The surface that the binder covered was a stretch of strands flanked by helices and loops, with a patch of aromatic side chains bordered by charged and polar ones. It belonged to a bacterial polymorphic toxin type 47 domain-containing protein.

Target sequence: MWVHNCKTALRYTLKPQDLDWRGTGKTWRDAVDLAFKKTGVNKEEFSASKWAKDENGKSFPVEWRSKNGAEVSIDYPHYGVDRNGNWASGPDAPHVGWQTPGKNNTVGHIILDEVPFGRPRNK

Starting minibinder, 87 residues: GDDDDDDDDESEDDLEFLKFFYRELRETAGKPVDVSKMSSSELKRKIDAFWQQSGSYLDLFFDFVFGEIDYEEFRRRLVAIQRALAQ

Predicted starting complex, target first:
């Protein structure tokens, strides 16, 4: 039976630390706030390392990095498959990414219905 | 470098907004500045330095830009952040 508000299936496979917020009403702002917390690094220790423009040409920060290697980012959907046609990229939906510092870091994603801007695709 | 990427010809509206925002940050901090000749990349770096003093400035930036608050509330919150930092 179909349930209204069912999420579109991703080709990306969610990791245990990922969150899928599509259809929840939670926003990209909520996701950015949580992403900073997930890194374990105070927001004030981050510097804006990339800026992008929204649809109206206004500049917004879209990637933050700390000196110890933590990261928070706002991303458009990723796309990528390997030579066998298997998914080989990050989430194929709008998302906020986070990365803890250090060699054994954790990388996670918060999947969203939309983001108003994201990192340039050349990355 | 990041600063080289941000020196291209930006839209007039975007540059004027960055100038406005940085001017407001400085004036409420009691350190007024002439923004008329500042580049987009310089403004971005200077604004980021305020965000590093308090994450509330970044929250305020988003709230104002997306129309969640008006100018009077924006000013009140700028003053409140400065007051909190002075503690």
């Amino acid at each position: 039976m179909w349930v209204h508000n069912c999420k579109t299936a991703l080709r990306y496979t969610l990791k245990p630390q990922d969150l899928d917020w599509r259809g929840t009403g939670k926003t990209w702002r909520d996701a950015v706030d949580l992403a900073f917390k997930k890194t374990g690094v105070n927001k004030e220790e981050f510097s804006a390392s990339k800026w992008a423009k929204d649809e109206n040409g206004k500049s917004f920060p879209v990637e933050w990095r700390s000196k110890n290697g933590a990261e928070v980012s706002i991303d458009y959907p990723h796309y990528g498959v390997d030579r066998n046609g298997n998914w080989a990229s990050g989430p194929d939906a709008p998302h906020v990414g986070w990365q803890t510092p250090g060699k054994n870091n954790t990388v996670g994603h918060i999947i969203l219905d939309e983001v108003p801007f994201g990192r340039p695709r050349n990355k | 470098g990041d600063d080289d990427d941000d020196d291209d010809d930006e839209s007039e509206d975007d540059l004027e907004f960055l100038k406005f925002f940085y001017r407001e940050l400085r004036e409420t901090a009691g350190k007024p500045v002439d923004v008329s000749k500042m580049s987009s990349s310089e403004l971005k770096r200077k604004i980021d330095a305020f965000w590093q003093q308090s994450g509330s400035y970044l929250d305020l930036f988003f709230d104002f830009v997306f129309g969640e608050i008006d100018y009077e509330e924006f000013r009140r919150r700028l003053v409140a952040i400065q007051r909190a930092l002075a503690q």

The binder's fourth helix laid Phe61, Phe62, Val65 and Phe66 against a patch that included the target's Trp28, Phe60, Pro61 and Phe117. Its third helix met the target's Ser47, Ala48 and Trp51, and its second reached Lys53, Lys58 and Ser59. Each mutant was built on and compared with the template, the best design up to that point. All structures and binding effects here were computed, and would need experiments to confirm them.

## Mutant 1: W51V

The binder's Trp51, in the third helix, rested against the target's own Trp51 and Pro61. W51V was likely a setback, according to the prediction. Valine lost both contacts and only grazed the target's Glu44, suggesting that it was too short to span the gap. The starting design remained the template.

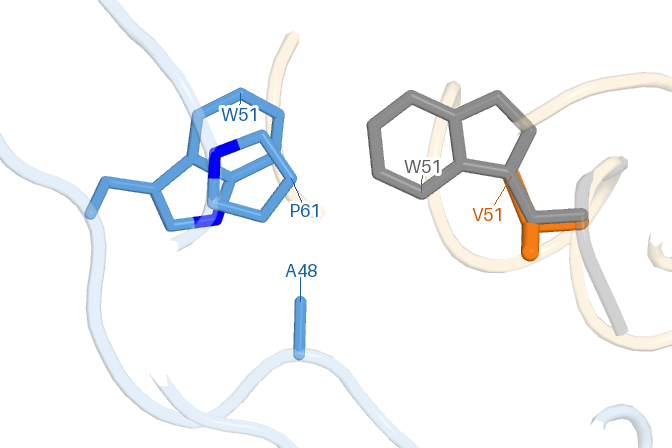
W51V, with the old side chain in gray, the new one in orange and the target's Ala48, Trp51 and Pro61 in blue. Each close-up shows one of several predicted models, with close polar atoms joined by dashes; the text goes by what most predictions agree on, which may be fewer bonds.

## Mutant 2: F61R

Phe61, in the binder's fourth helix, lay against the target's Phe60. In the modelling, F61R appeared to compromise binding severely. Arginine still touched Phe60 and hydrogen-bonded to the backbone of the target's Ser59, but the binder's Phe62 and Phe66 parted from the target's Pro61 and Phe60, respectively. The added polar contact probably could not repay the disturbed hydrophobic packing.

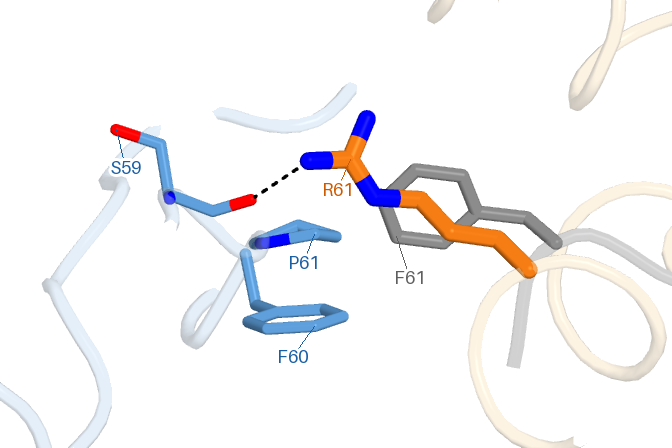
F61R beside the target's Ser59, Phe60 and Pro61.

## Mutant 3: F66L

Farther along that helix, Phe66 touched the target's Trp28, Phe60, Pro116 and Phe117. F66L was predicted to be favorable for binding and was carried forward. Leucine kept the contacts with Trp28 and Phe60, while the binder's Phe62 now reached the target's Trp64 and Phe117. The smaller side chain may have let this neighboring ring settle more fully into the patch.

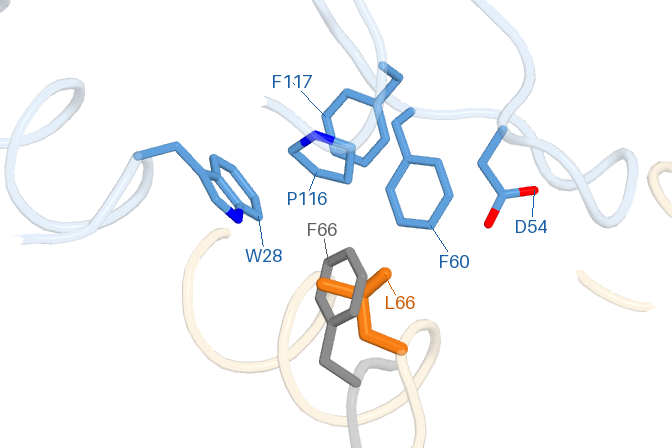
F66L among the target's Trp28, Phe60, Pro116 and Phe117.

## Mutant 4: D48W+W51I

In the third helix, Asp48 lay against the target's Ser47 and Ala48, hydrogen-bonding to the latter's backbone, while Trp51 met the target's Trp51 and Pro61. D48W+W51I, applied to the template, yielded a much looser predicted binder. The mutant could not be placed reliably on the target, so neither its contacts nor each substitution's share of the loss could be established.

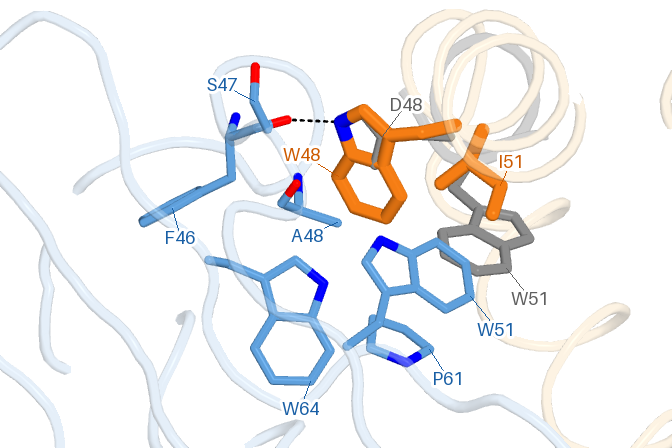
D48W+W51I with the target's Ser47, Ala48, Trp51 and Pro61.

## Mutant 5: Q52L

Gln52, also in the third helix, formed a hydrogen bond with the target's Ser47. For Q52L, the predicted outcome was a large loss of affinity. Leucine leaned on the target's Phe46, but its side chain could not hydrogen-bond. This edge of the site seemed to need a polar partner more than extra hydrophobic surface.

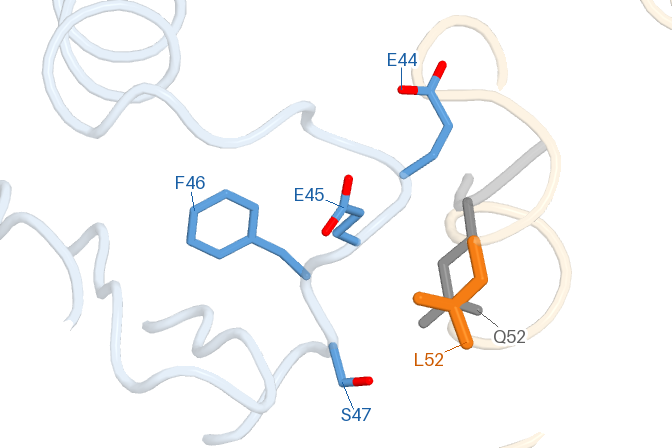
Q52L near the target's Glu44, Glu45, Phe46 and Ser47.

## Mutant 6: F62V

From the fourth helix, Phe62 contacted the target's Trp28, Arg29, Phe60, Pro61, Trp64 and Phe117. F62V was likely a major setback for modelled binding. Valine retained only Trp28, Phe60 and Phe117, and the binder's Leu66 lost touch with the target's Trp28. A short, branched side chain apparently could not fill the space that the ring had occupied.

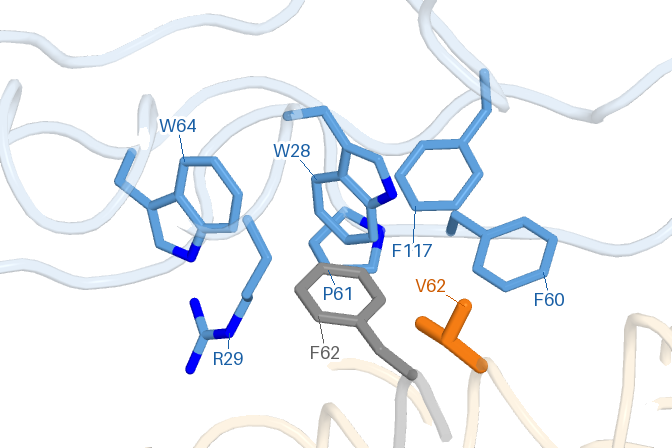
F62V amid the target's Trp28, Arg29, Phe60, Pro61, Trp64 and Phe117.

## Mutant 7: K44A+F61V

Lys44, in the third helix, lay against the target's Trp51, and in this template Phe61 touched the target's Trp51, Phe60 and Pro61. By the calculation, K44A+F61V appeared to weaken binding greatly. No dependable bound arrangement emerged. Shortening both side chains may have stripped packing from around the target's Trp51, though their effects could not be separated.

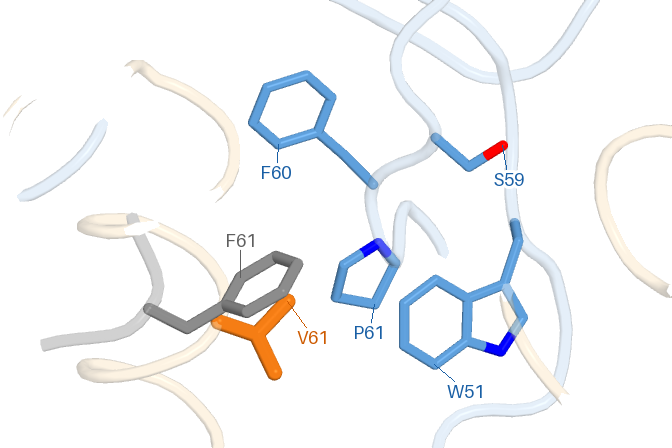
F61V, from K44A+F61V, with the target's Trp51, Ser59, Phe60 and Pro61.

## Mutant 8: F61V+D63Y

This pair changed Phe61, with the same contacts, and its fourth-helix neighbor Asp63, which formed a salt bridge with the target's Arg29. F61V+D63Y was computed to be strongly unfavorable for binding. The binder's placement was again uncertain. Valine at position 61 was common to this mutant and the previous one, but was never tested alone, and removing the charge of Asp63 could also have mattered.

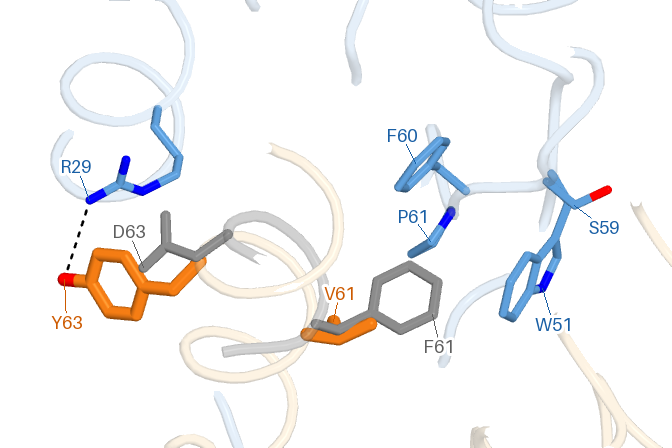
F61V+D63Y with the target's Arg29, Trp51, Phe60 and Pro61.

## Mutant 9: G55H+E73A

Gly55, in the fourth helix, only brushed the target's Lys43, and Glu73, in the fifth, had no lasting target contact. Applying G55H+E73A yielded a tighter predicted binder, and both substitutions entered the template. Histidine nestled against the target's Phe36 and Lys43, while Ala73 stayed out of steady contact. Filling the space beside glycine was the more obvious explanation, although no mutant isolated either substitution.

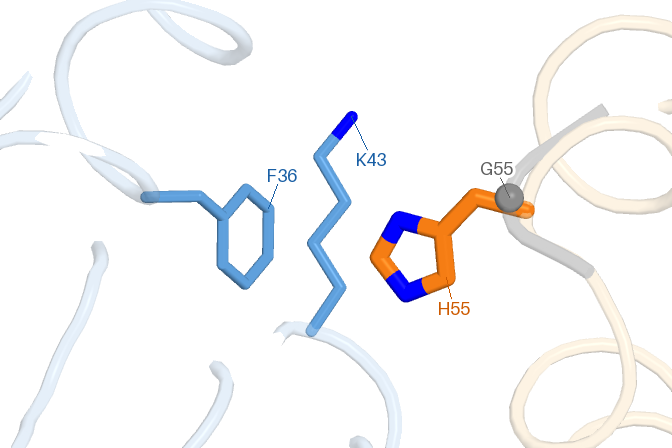
G55H next to the target's Phe36 and Lys43.

## Mutant 10: E10K

Glu10, in a binder loop, made glancing contact with the target's Lys53. The predicted outcome for E10K was essentially no change in affinity, and the template was kept. Lysine found no steady partner, so the position was probably too peripheral for a charge reversal to matter.

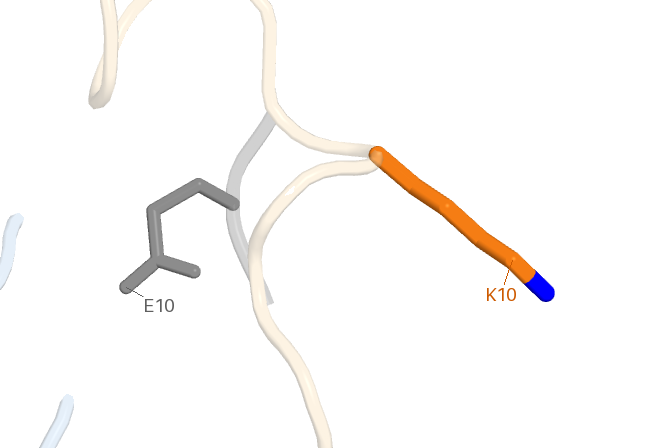
E10K, with the old binder laid onto the new pose and no target residue close enough to be drawn.

## Mutant 11: W51F

The binder's Trp51 still rested on the target's Trp51 and Pro61. W51F was likely an improvement in computed binding, and it was carried forward. Phenylalanine kept the contact with the target's Trp51 but not Pro61, and the binder's Phe61 regained a contact with that tryptophan. Given the earlier result with valine, the position seemed to suit a ring long enough to reach yet compact enough to leave room for Phe61.

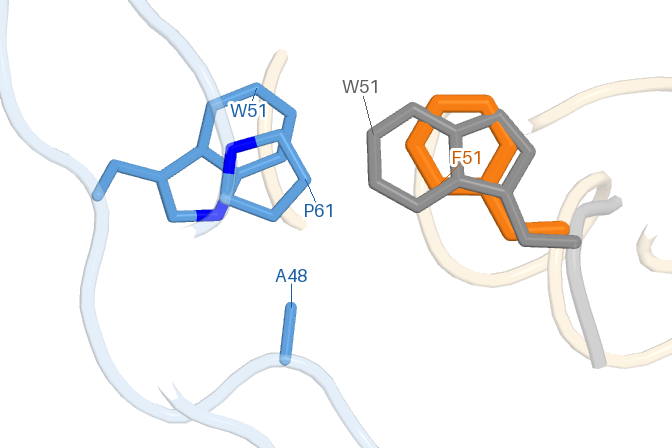
W51F facing the target's Ala48, Trp51 and Pro61.

## Mutant 12: F51Y

F51Y added a hydroxyl to the new Phe51, which lay against the target's Trp51. In the prediction, it appeared to compromise binding sharply. Tyrosine still touched that tryptophan, but the binder's Phe61 no longer did. The hydroxyl may have crowded the cluster or been buried without a partner, though the contacts alone hardly explained so large a loss.

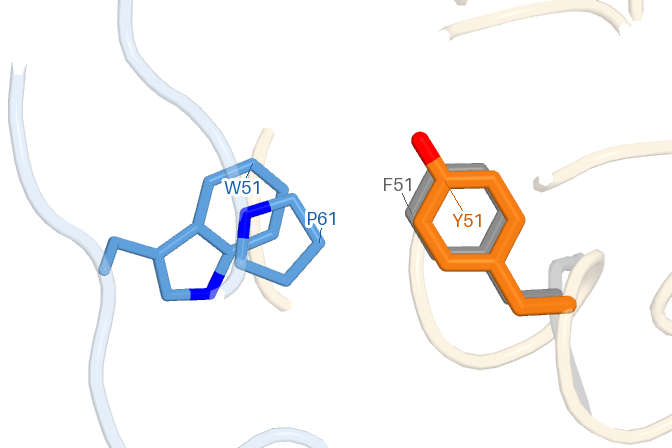
F51Y beside the target's Trp51 and Pro61.

## Mutant 13: D6V+F61M

Asp6, in the binder's first helix, skimmed the target's Trp51, while Phe61 bridged the target's Trp51, Phe60 and Pro61. D6V+F61M was highly unfavorable for predicted binding. Val6 merely grazed the target's Pro120, and Met61 held only Trp51. The binder's Leu58 picked up the target's Pro61, but Leu66 lost the target's Phe60 and Asp14 its Lys58. Despite the accompanying substitution, the result fitted a need for a flat, hydrophobic ring at position 61.

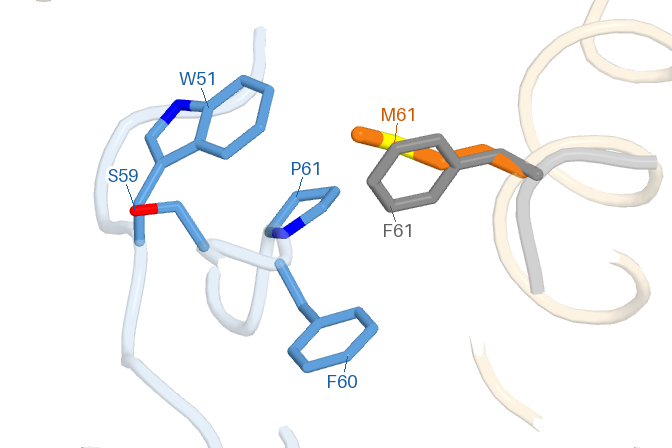
F61M with the target's Trp51, Ser59, Phe60 and Pro61.

## Mutant 14: D9N+D13Q

Asp9, in a binder loop, formed a salt bridge with the target's Lys53, and Asp13, in the second helix, lightly touched its Lys58. D9N+D13Q yielded a binder predicted to be about equivalent to the template, and was not retained. Asn9 gave up the bridge, while Gln13 kept the light contact. An exposed ion pair at the rim may have been worth little in competition with water.

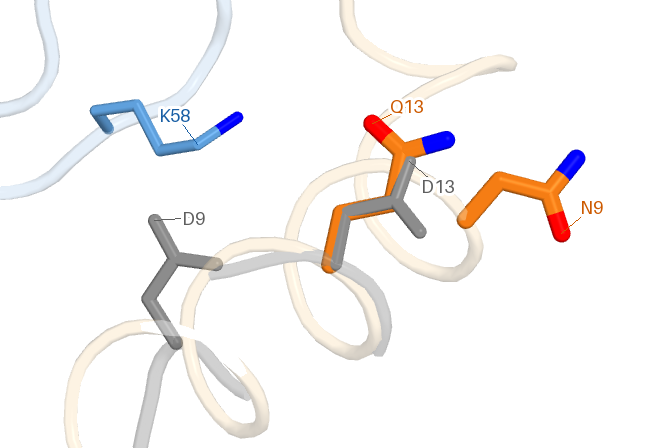
D9N+D13Q near the target's Lys58, with the old binder laid onto the new pose.

## Mutant 15: F17E

Phe17, in the binder's second helix, lay along the target's Lys58. For F17E, the computed outcome was no appreciable change in affinity, so phenylalanine stayed. Glutamate preserved the packing and added a salt bridge to the same lysine, a gain perhaps cancelled by the cost of drawing the charges out of water.

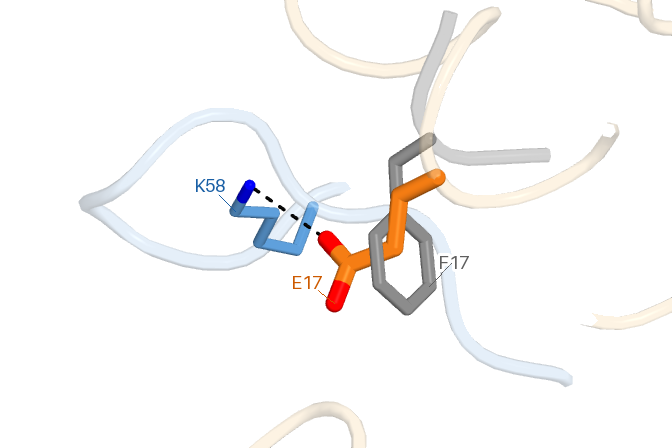
F17E alongside the target's Lys58.

## Mutant 16: F51W+H55I

The binder's Phe51 met the target's Trp51, and His55 met its Phe36 and Lys43. F51W+H55I was likely a severe setback for predicted affinity. The restored tryptophan touched the target's Trp51 and Pro61, isoleucine kept only Lys43, and the binder's Phe17 left the target's Lys58. Undoing W51F probably accounted for some of the loss, and giving up the Phe36 contact may have added to it.

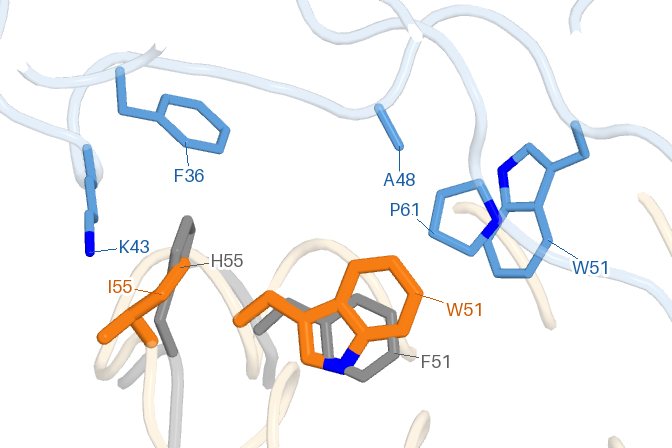
F51W+H55I with the target's Phe36, Lys43, Trp51 and Pro61.

## What the predictions favored

The best design carried W51F+G55H+F66L+E73A. It was predicted to bind far better than the starting design, with a confidently modelled interface.

Final sequence: GDDDDDDDDESEDDLEFLKFFYRELRETAGKPVDVSKMSSSELKRKIDAFFQQSHSYLDLFFDFVLGEIDYEAFRRRLVAIQRALAQ

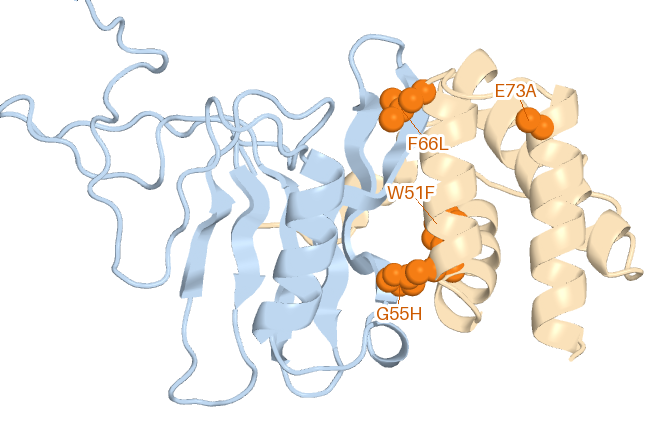
The whole final complex, with the target in pale blue, the binder in pale orange and the side chains that differ from the start as orange spheres.

The predictions favored a closely fitted hydrophobic center on the binder's third and fourth helices: phenylalanines at 51 and 61 against the target's Trp51, another at 62 across the aromatic patch, and the smaller leucine at 66. Around it, they favored Gln52 as a hydrogen-bonding partner for the target's Ser47. Histidine at 55, reaching the target's Phe36, and the binder's original Lys44, Asp48 and Asp63 also looked worth keeping, though that evidence came only from paired substitutions.

Changes of charge at binder positions 9, 10, 13 and 17 made little predicted difference. The choices to avoid were short, branched side chains in place of the central rings, tyrosine or a return to tryptophan at 51, arginine and probably methionine at 61, and leucine in place of the polar contact at 52.